A nanobody against the toxin RelE

A tyrosine on a short helix near the N terminus was the landmark of this site on RelE, an addiction module toxin from an Alphaproteobacteria bacterium. Lysines followed it along the helix, and nearby lay strands and a partly hydrophobic C-terminal helix. All structures and binding effects described here were computed, not measured.

Target: MFTVVENPYFIKKASKILTDEQRIELIDFISVNYNRGDTISGSGGVKKLRFAHQTGKGKSGASRVIYLVLDQKGCVHLIDIFEKNTKENLSDADKNAMKKLTEILKK

Starting nanobody, numbered sequentially along the chain: QVQLVESGGGLVQSGDSLRLSCTASGRDFGEYVMGWYRQAPGKRRELVADILLPKSTLYADSVKGRFTISRDNTKDTVYLQMNSLKPEDTAVYYCNAVHIITSVQYWGKGTQVTVSS

Predicted complex (target, then binder):
Amino acid sequence: MFTVVENPYFIKKASKILTDEQRIELIDFISVNYNRGDTISGSGGVKKLRFAHQTGKGKSGASRVIYLVLDQKGCVHLIDIFEKNTKENLSDADKNAMKKLTEILKK
Amino acid sequence: QVQLVESGGGLVQSGDSLRLSCTASGRDFGEYVMGWYRQAPGKRRELVADILLPKSTLYADSVKGRFTISRDNTKDTVYLQMNSLKPEDTAVYYCNAVHIITSVQYWGKGTQVTVSS
């Protein structure tokens, strides 16, 4: 069971998509299931995971969660969240920016 | 230290479009949530839109469907495309950068957008 750290931007975005109960459910789910997500290629290890929930504040019953697992620290950083059906189209520059962000988090 | 320089403001007619640009100088543009805020005279500064990843955006309800925020990390630049402008969109628009970890903020000097009927 890993400690889940909510990044400030994640909190802001989640407040538009999830109820408080659903956010707690996500945190509990991730604390155990952090290895289930797919690694975003070229991102320095950032993962994406589909979280199925009942429709909350948004229009979708599922969300994509962007997070980084820090095994050495026993924690998971929740970075971002958006509704299902948003396709992420990252350029190499966007992936490099994400990789640099992971370097800050790993400190 | 990050410095932010806005451009693209001006005087336009209701229904027109404008595109604002903000170029950041400094390190590690990708570590920042980039955003646009606006302030009309006598009003509080309010969020218009912000962006971290290409699909990771927030919009004020008053601009949803009309404004689009985007960023180009190869040019260290964030954009605000403003379509179907209304007189109530009249304000000084400020570029903002917030570090995703430390929450340290930087602000531009702002650019005036005026929409006449």

That tyrosine, target Y9, met binder V33 in CDR1, D50, L52 and S56 in CDR2, and I100 in CDR3. Binder D50 also formed a salt bridge with target K12. Each mutant was compared with the template, the best design up to that point.

The binder was altered by L53G in CDR2, and its predicted grip on the target loosened. The leucine had rested against target M98 on the C-terminal helix, and the mutant could not be placed reliably. Glycine probably cost both hydrophobic contact and loop rigidity.

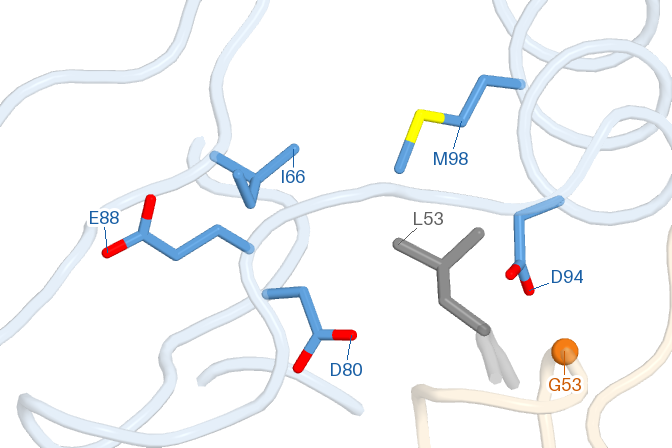
Binder L53G near target D94 and M98, with the old side chain gray, the new one orange and target residues blue. Here and below, any dashes link polar atoms that lie close in one sampled model; some don't hold up in repeat predictions, and the text doesn't count them.

With L52I in CDR2, predicted binding fell far below the template's. Leucine had lain against target Y9, whereas the isoleucine mutant found no convincing position. The two residues are equally large and similarly greasy, so shape was the likely issue: isoleucine branches right beside the backbone.

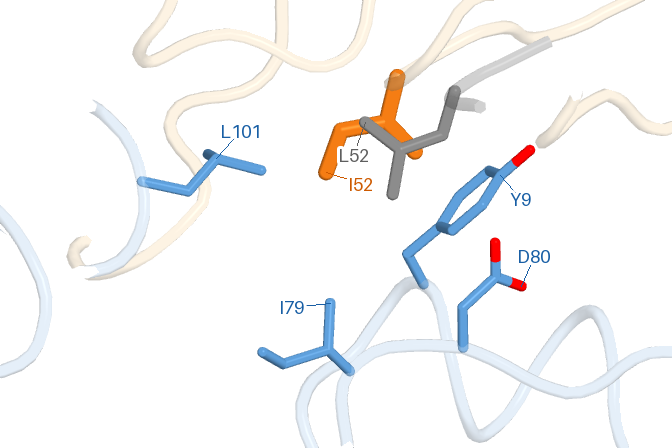
Binder L52I with target Y9, I79, D80 and L101.

When K55R was applied to CDR2, computed binding stayed about level. Lysine had run along target T86, K87 and E88, hydrogen bonding to the K87 backbone. Arginine bonded to the backbone of target N89 instead, and its own backbone bonded to D94. This looked like an even trade, and the template kept lysine.

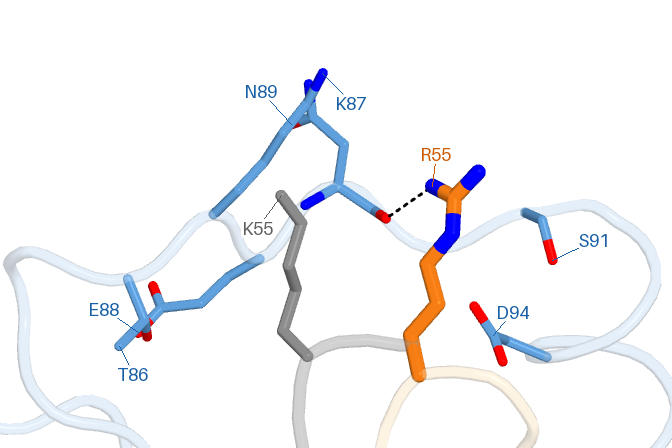
Binder K55R with target T86, K87, E88, N89 and D94.

The S56Q and L58F variant, changed twice in CDR2, lost a great deal of predicted affinity. Serine had hydrogen bonded to target D80 and, through its backbone, to Y9, while leucine had lain across K12, K13 and K16. No dependable pose emerged. Both replacements were larger and may have crowded the interface, but their effects could not be separated.

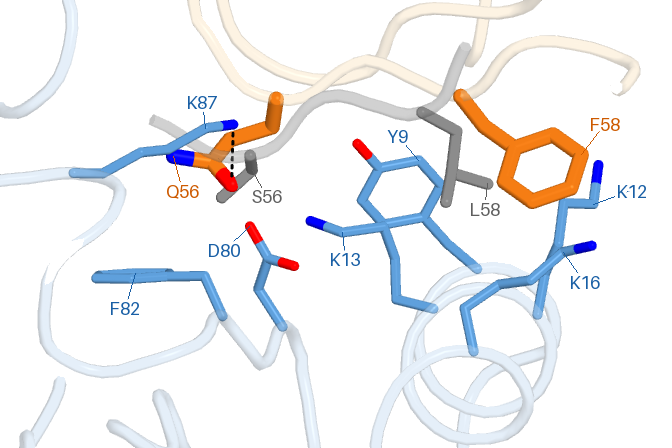
Binder S56Q and L58F with target Y9, K12, K13, K16 and D80.

Combining G30A in CDR1 with L58A weakened the modelled grip. Alanine at 30 settled against target A97, which glycine had only grazed. Alanine at 58, however, made no steady contact where leucine had covered the lysines, and binder D50 stopped pressing against Y9. Lysine has a long hydrocarbon stem that suits a leucine, so uncovering those stems was the likelier cause.

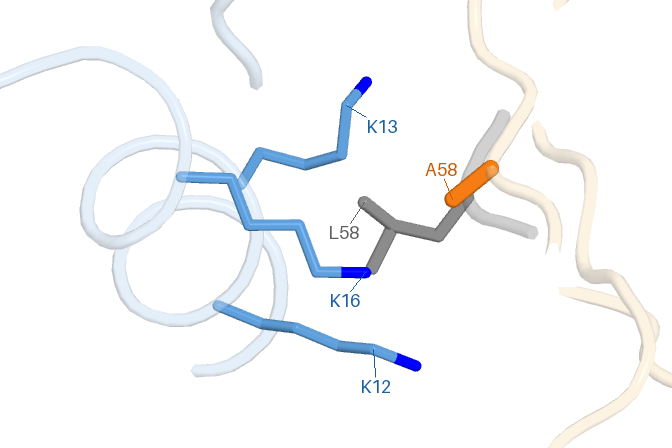
Binder L58A with target K12, K13 and K16.

S103A in CDR3 left predicted binding about where it was. Serine and alanine both just brushed target P8, suggesting that the hydroxyl contributed little. The template remained the starting design.

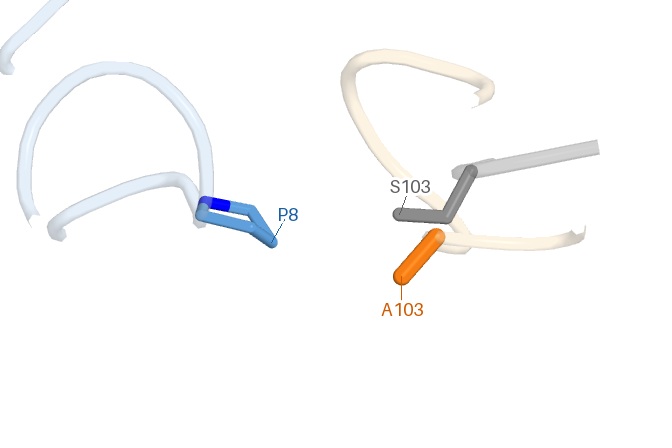
Binder S103A beside target P8.

When G30I and V33I were introduced together in CDR1, computed binding went up. I30 made firm contact with target A97, and I33 reached P8 as well as Y9. In CDR2, S56 met target F82, and the backbones of K55 and T57 bonded to D94 and Y9 respectively, although D50 lost its contacts with Y9. The added hydrocarbon plausibly filled space against the helices, but neither mutation could be credited alone. Both entered the template.

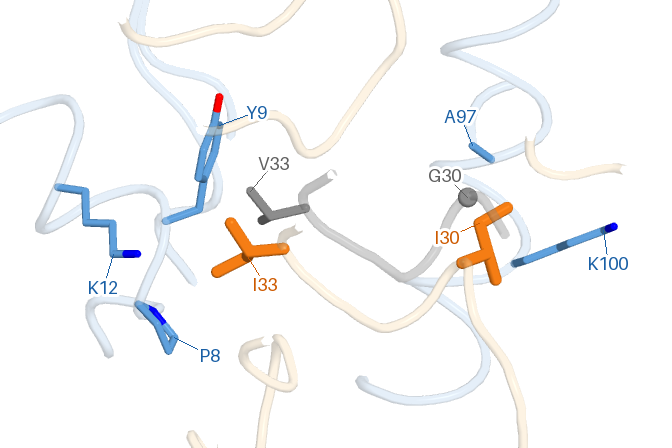
Binder G30I and V33I with target P8, Y9, A97 and K100.

The I33T variant roughly kept the template's predicted affinity. Threonine held on to target Y9 but gave up P8. Binder I30 also left A97, and S56 lost a hydrogen bond to K13 while settling against Y9. Position 33 apparently tolerated a smaller, more polar branched residue, and reaching P8 from there seemed dispensable. Isoleucine stayed.

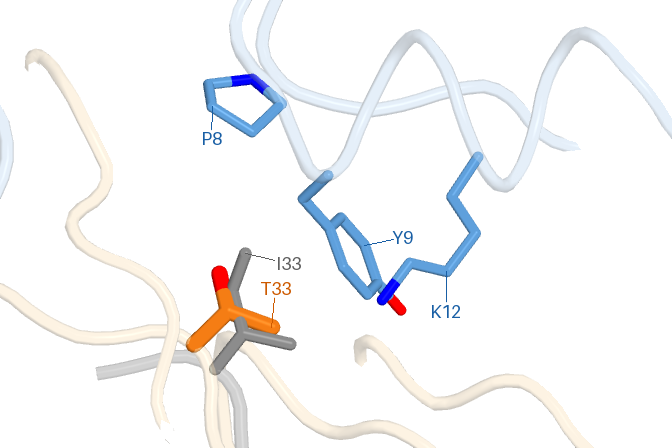
Binder I33T with target P8, Y9 and K12.

Altering the binder by S103G loosened its predicted grip sharply. The serine's faint contact with target P8 could hardly explain this, yet the mutant's placement became uncertain. Since alanine had been tolerated, the likely problem was the backbone freedom that glycine gave CDR3.

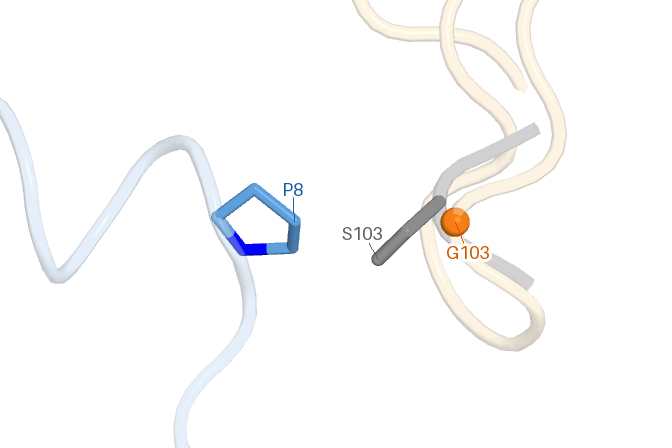
Binder S103G next to target P8.

With K55W in CDR2 and I101L in CDR3, computed binding dropped. Tryptophan spread over target L90, D94 and M98 but lacked the backbone hydrogen bond that lysine had made to D94. Leucine at 101 touched I104 and L105 just as isoleucine had. Binder D50 regained Y9, while T57 lost its backbone bond to that tyrosine. The new aromatic contact may have come at the expense of CDR2's fit, though I101L could also have contributed.

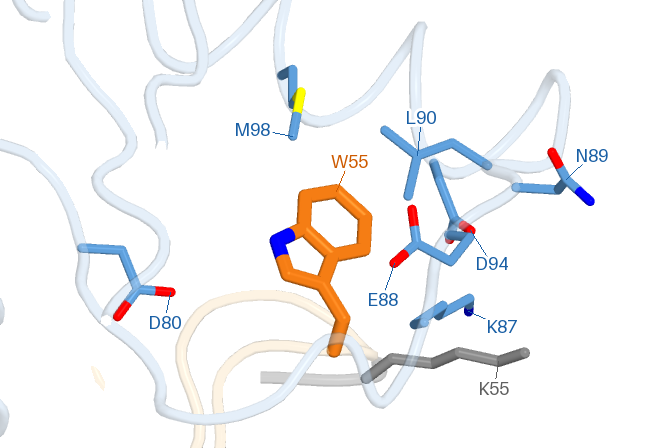
Binder K55W with target E88, L90, D94 and M98.

When L58G was applied, predicted binding went down. Glycine abandoned target K12, K13 and K16 and only skimmed Y9. Binder S56 lost its hold on K13 and F82, and new contacts elsewhere, including I30 with target K100, did not compensate. This single mutation supported the idea that the lysine stems needed a hydrophobic cover.

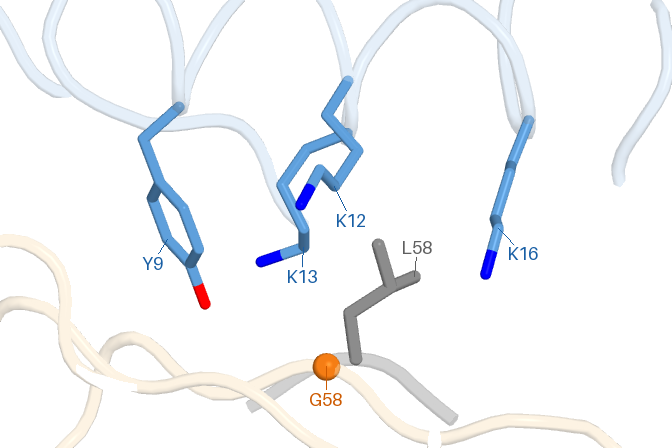
Binder L58G with target Y9, K12, K13 and K16.

The I51P variant, in CDR2, suffered a large loss of predicted affinity. Isoleucine had scarcely met target Y9, so direct contact offered little explanation for the lack of a trustworthy pose. Proline removes a backbone hydrogen bond donor and restricts the chain, and it probably distorted the stretch carrying D50 and L52.

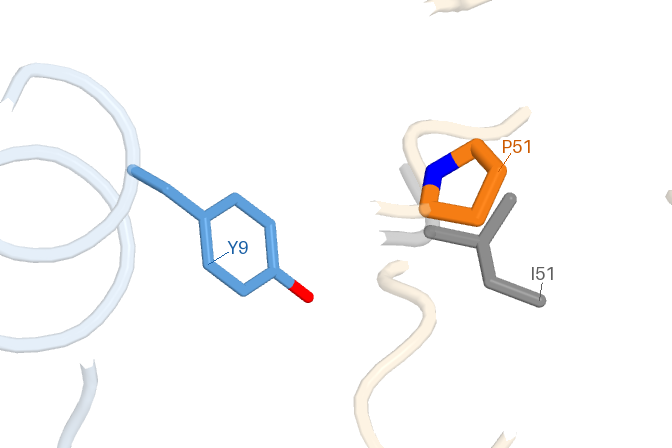
Binder I51P near target Y9.

The binder was next altered by T57I in CDR2, which greatly slackened its modelled grip. Threonine had bonded to target Y9 through its backbone, which isoleucine could in principle also do, yet no reliable complex resulted. The contacts did not explain this; perhaps the hydroxyl helped hold the loop's shape.

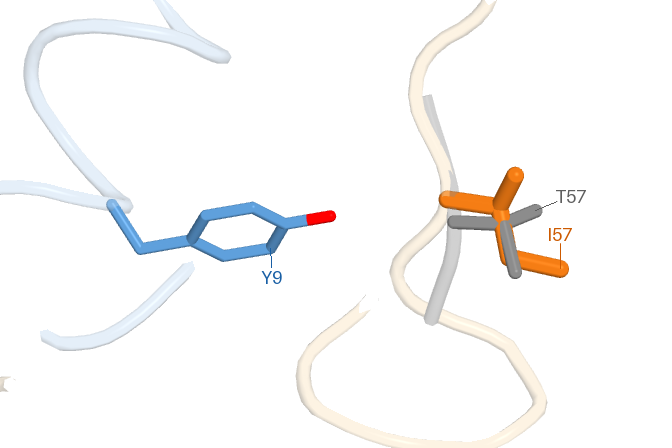
Binder T57I near target Y9.

D28H in CDR1 raised predicted binding above the template's. Neither aspartate nor histidine touched the target steadily. Binder P54 gained contact with target A93 and L53 lost D94, shifts that hardly accounted for the improvement. Removing a negative charge or changing the loop's conformation may have helped indirectly. H28 was carried forward.

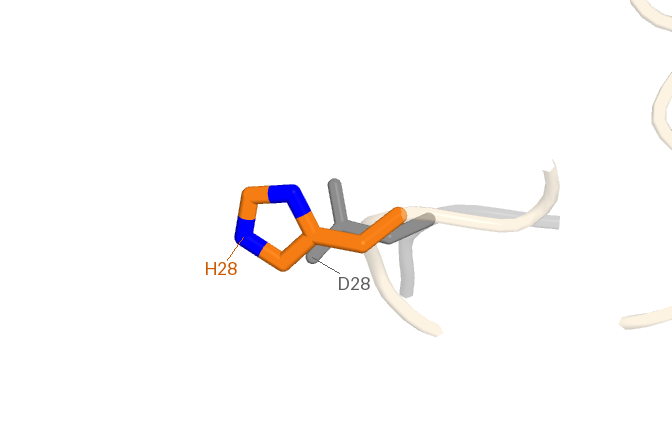
Binder D28H, with no target residue close enough to be drawn.

When I30L and L52W were applied together, computed binding declined. L30 touched target A93 as well as A97, and W52 added I79 and D80 to the leucine's contacts with Y9 and L101. Meanwhile binder E31 moved from target I104 to K100 and L101, I33 lost P8, and P54 lost A93. The large ring may have pushed its neighbours out of place, though the pairing left the cause open.

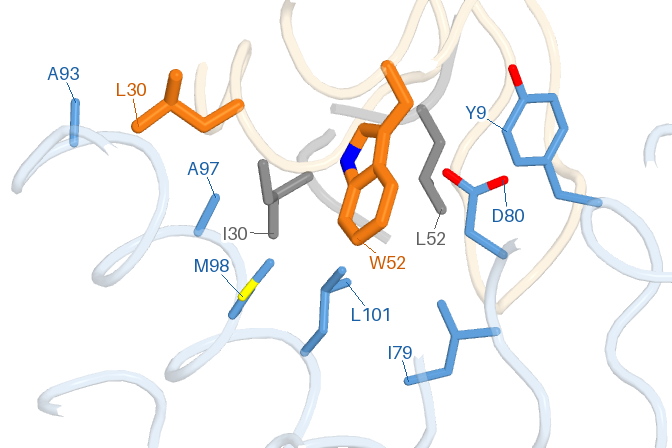
Binder I30L and L52W with target Y9, I79, D80, A93, A97 and L101.

The L52G and L58I variant lost predicted affinity. Glycine hardly reached target Y9 and gave up L101, while I58 kept K12 and K13 and exchanged K16 for Y9. Binder K55 gained a salt bridge to D94, but L53 lost M98. A cavity at 52 was a plausible cause, although the isoleucine might have shared the responsibility.

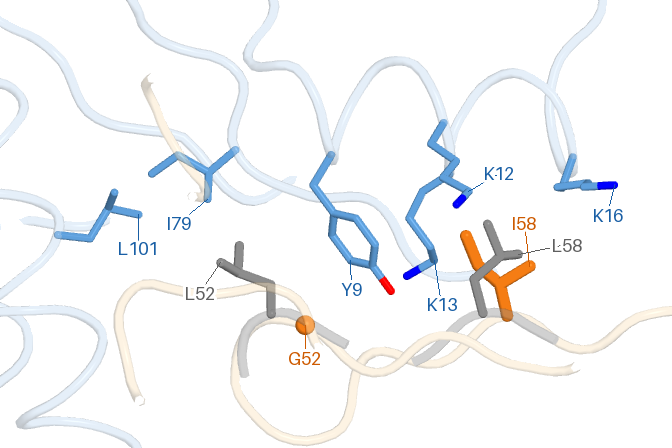
Binder L52G and L58I with target Y9, K12, K13, K16 and L101.

Altering the binder by P54W in CDR2 tightened its predicted grip considerably. Proline had sat against target A93 and D94 on the helix. Tryptophan kept D94 and reached I79 on a strand, L90 in a loop and M98 further along the helix. Binder L52 gained I79 and D80, and H28 now met I104, although L53 lost M98 and K55 lost its backbone bond to D94. The broad ring apparently filled a hydrophobic recess that proline could not reach. This mutant became the template.

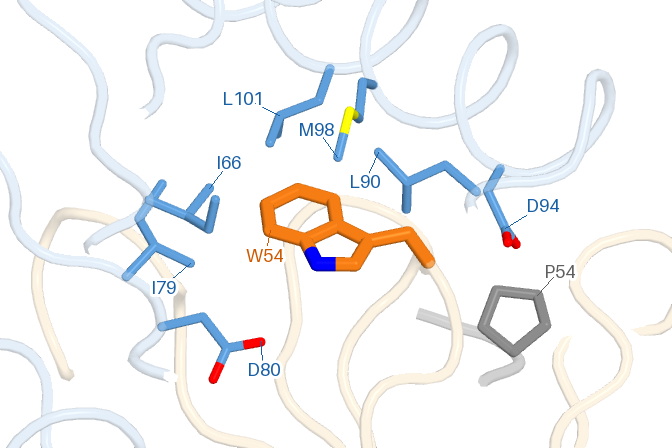
Binder P54W, with the old binder laid onto the new pose, among target I79, L90, D94 and M98.

That template, carrying D28H, G30I, V33I and P54W, was the best design overall. It was predicted to bind far better than the start, with a confidently modelled interface.

Final nanobody: QVQLVESGGGLVQSGDSLRLSCTASGRHFIEYIMGWYRQAPGKRRELVADILLWKSTLYADSVKGRFTISRDNTKDTVYLQMNSLKPEDTAVYYCNAVHIITSVQYWGKGTQVTVSS

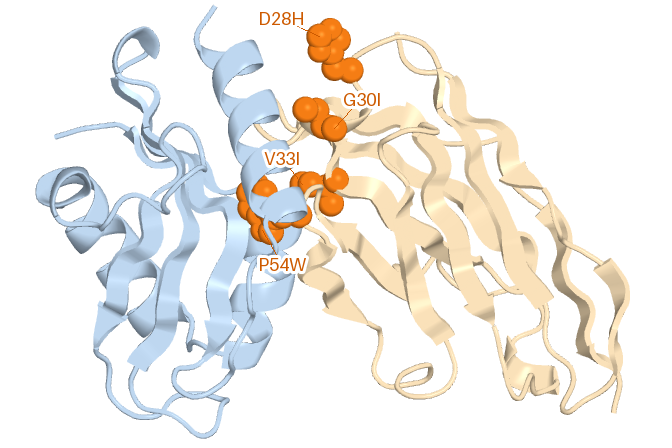
The whole final complex, with the target pale blue, the binder pale orange and the side chains that differ from the start as orange spheres.

For this target, the predictions favored an interface centred on CDR2, with a large aromatic at binder 54 reaching target I79, L90 and M98. They favored leucine at 52 against Y9, at 53 against the C-terminal helix, and at 58 across the stems of K12, K13 and K16. The polar contacts in the best model came from binder Y37 and D50 to target K12, Y59 and D61 to K16, S56 to Y9, K13 and D80, and the T57 backbone to Y9. Binder I30, I100 and I101 covered hydrophobic surface around target L101, I104 and L105, and histidine was preferred to aspartate at 28. There was latitude for isoleucine or threonine at 33, lysine or arginine at 55, and serine or alanine at 103.

The predictions argued against glycine at 53, 58 or 103, proline at 51, and isoleucine at 52 or 57. Added bulk at 52, 55, 56 or 58 also fared poorly, though only in paired mutations, so that warning was less certain.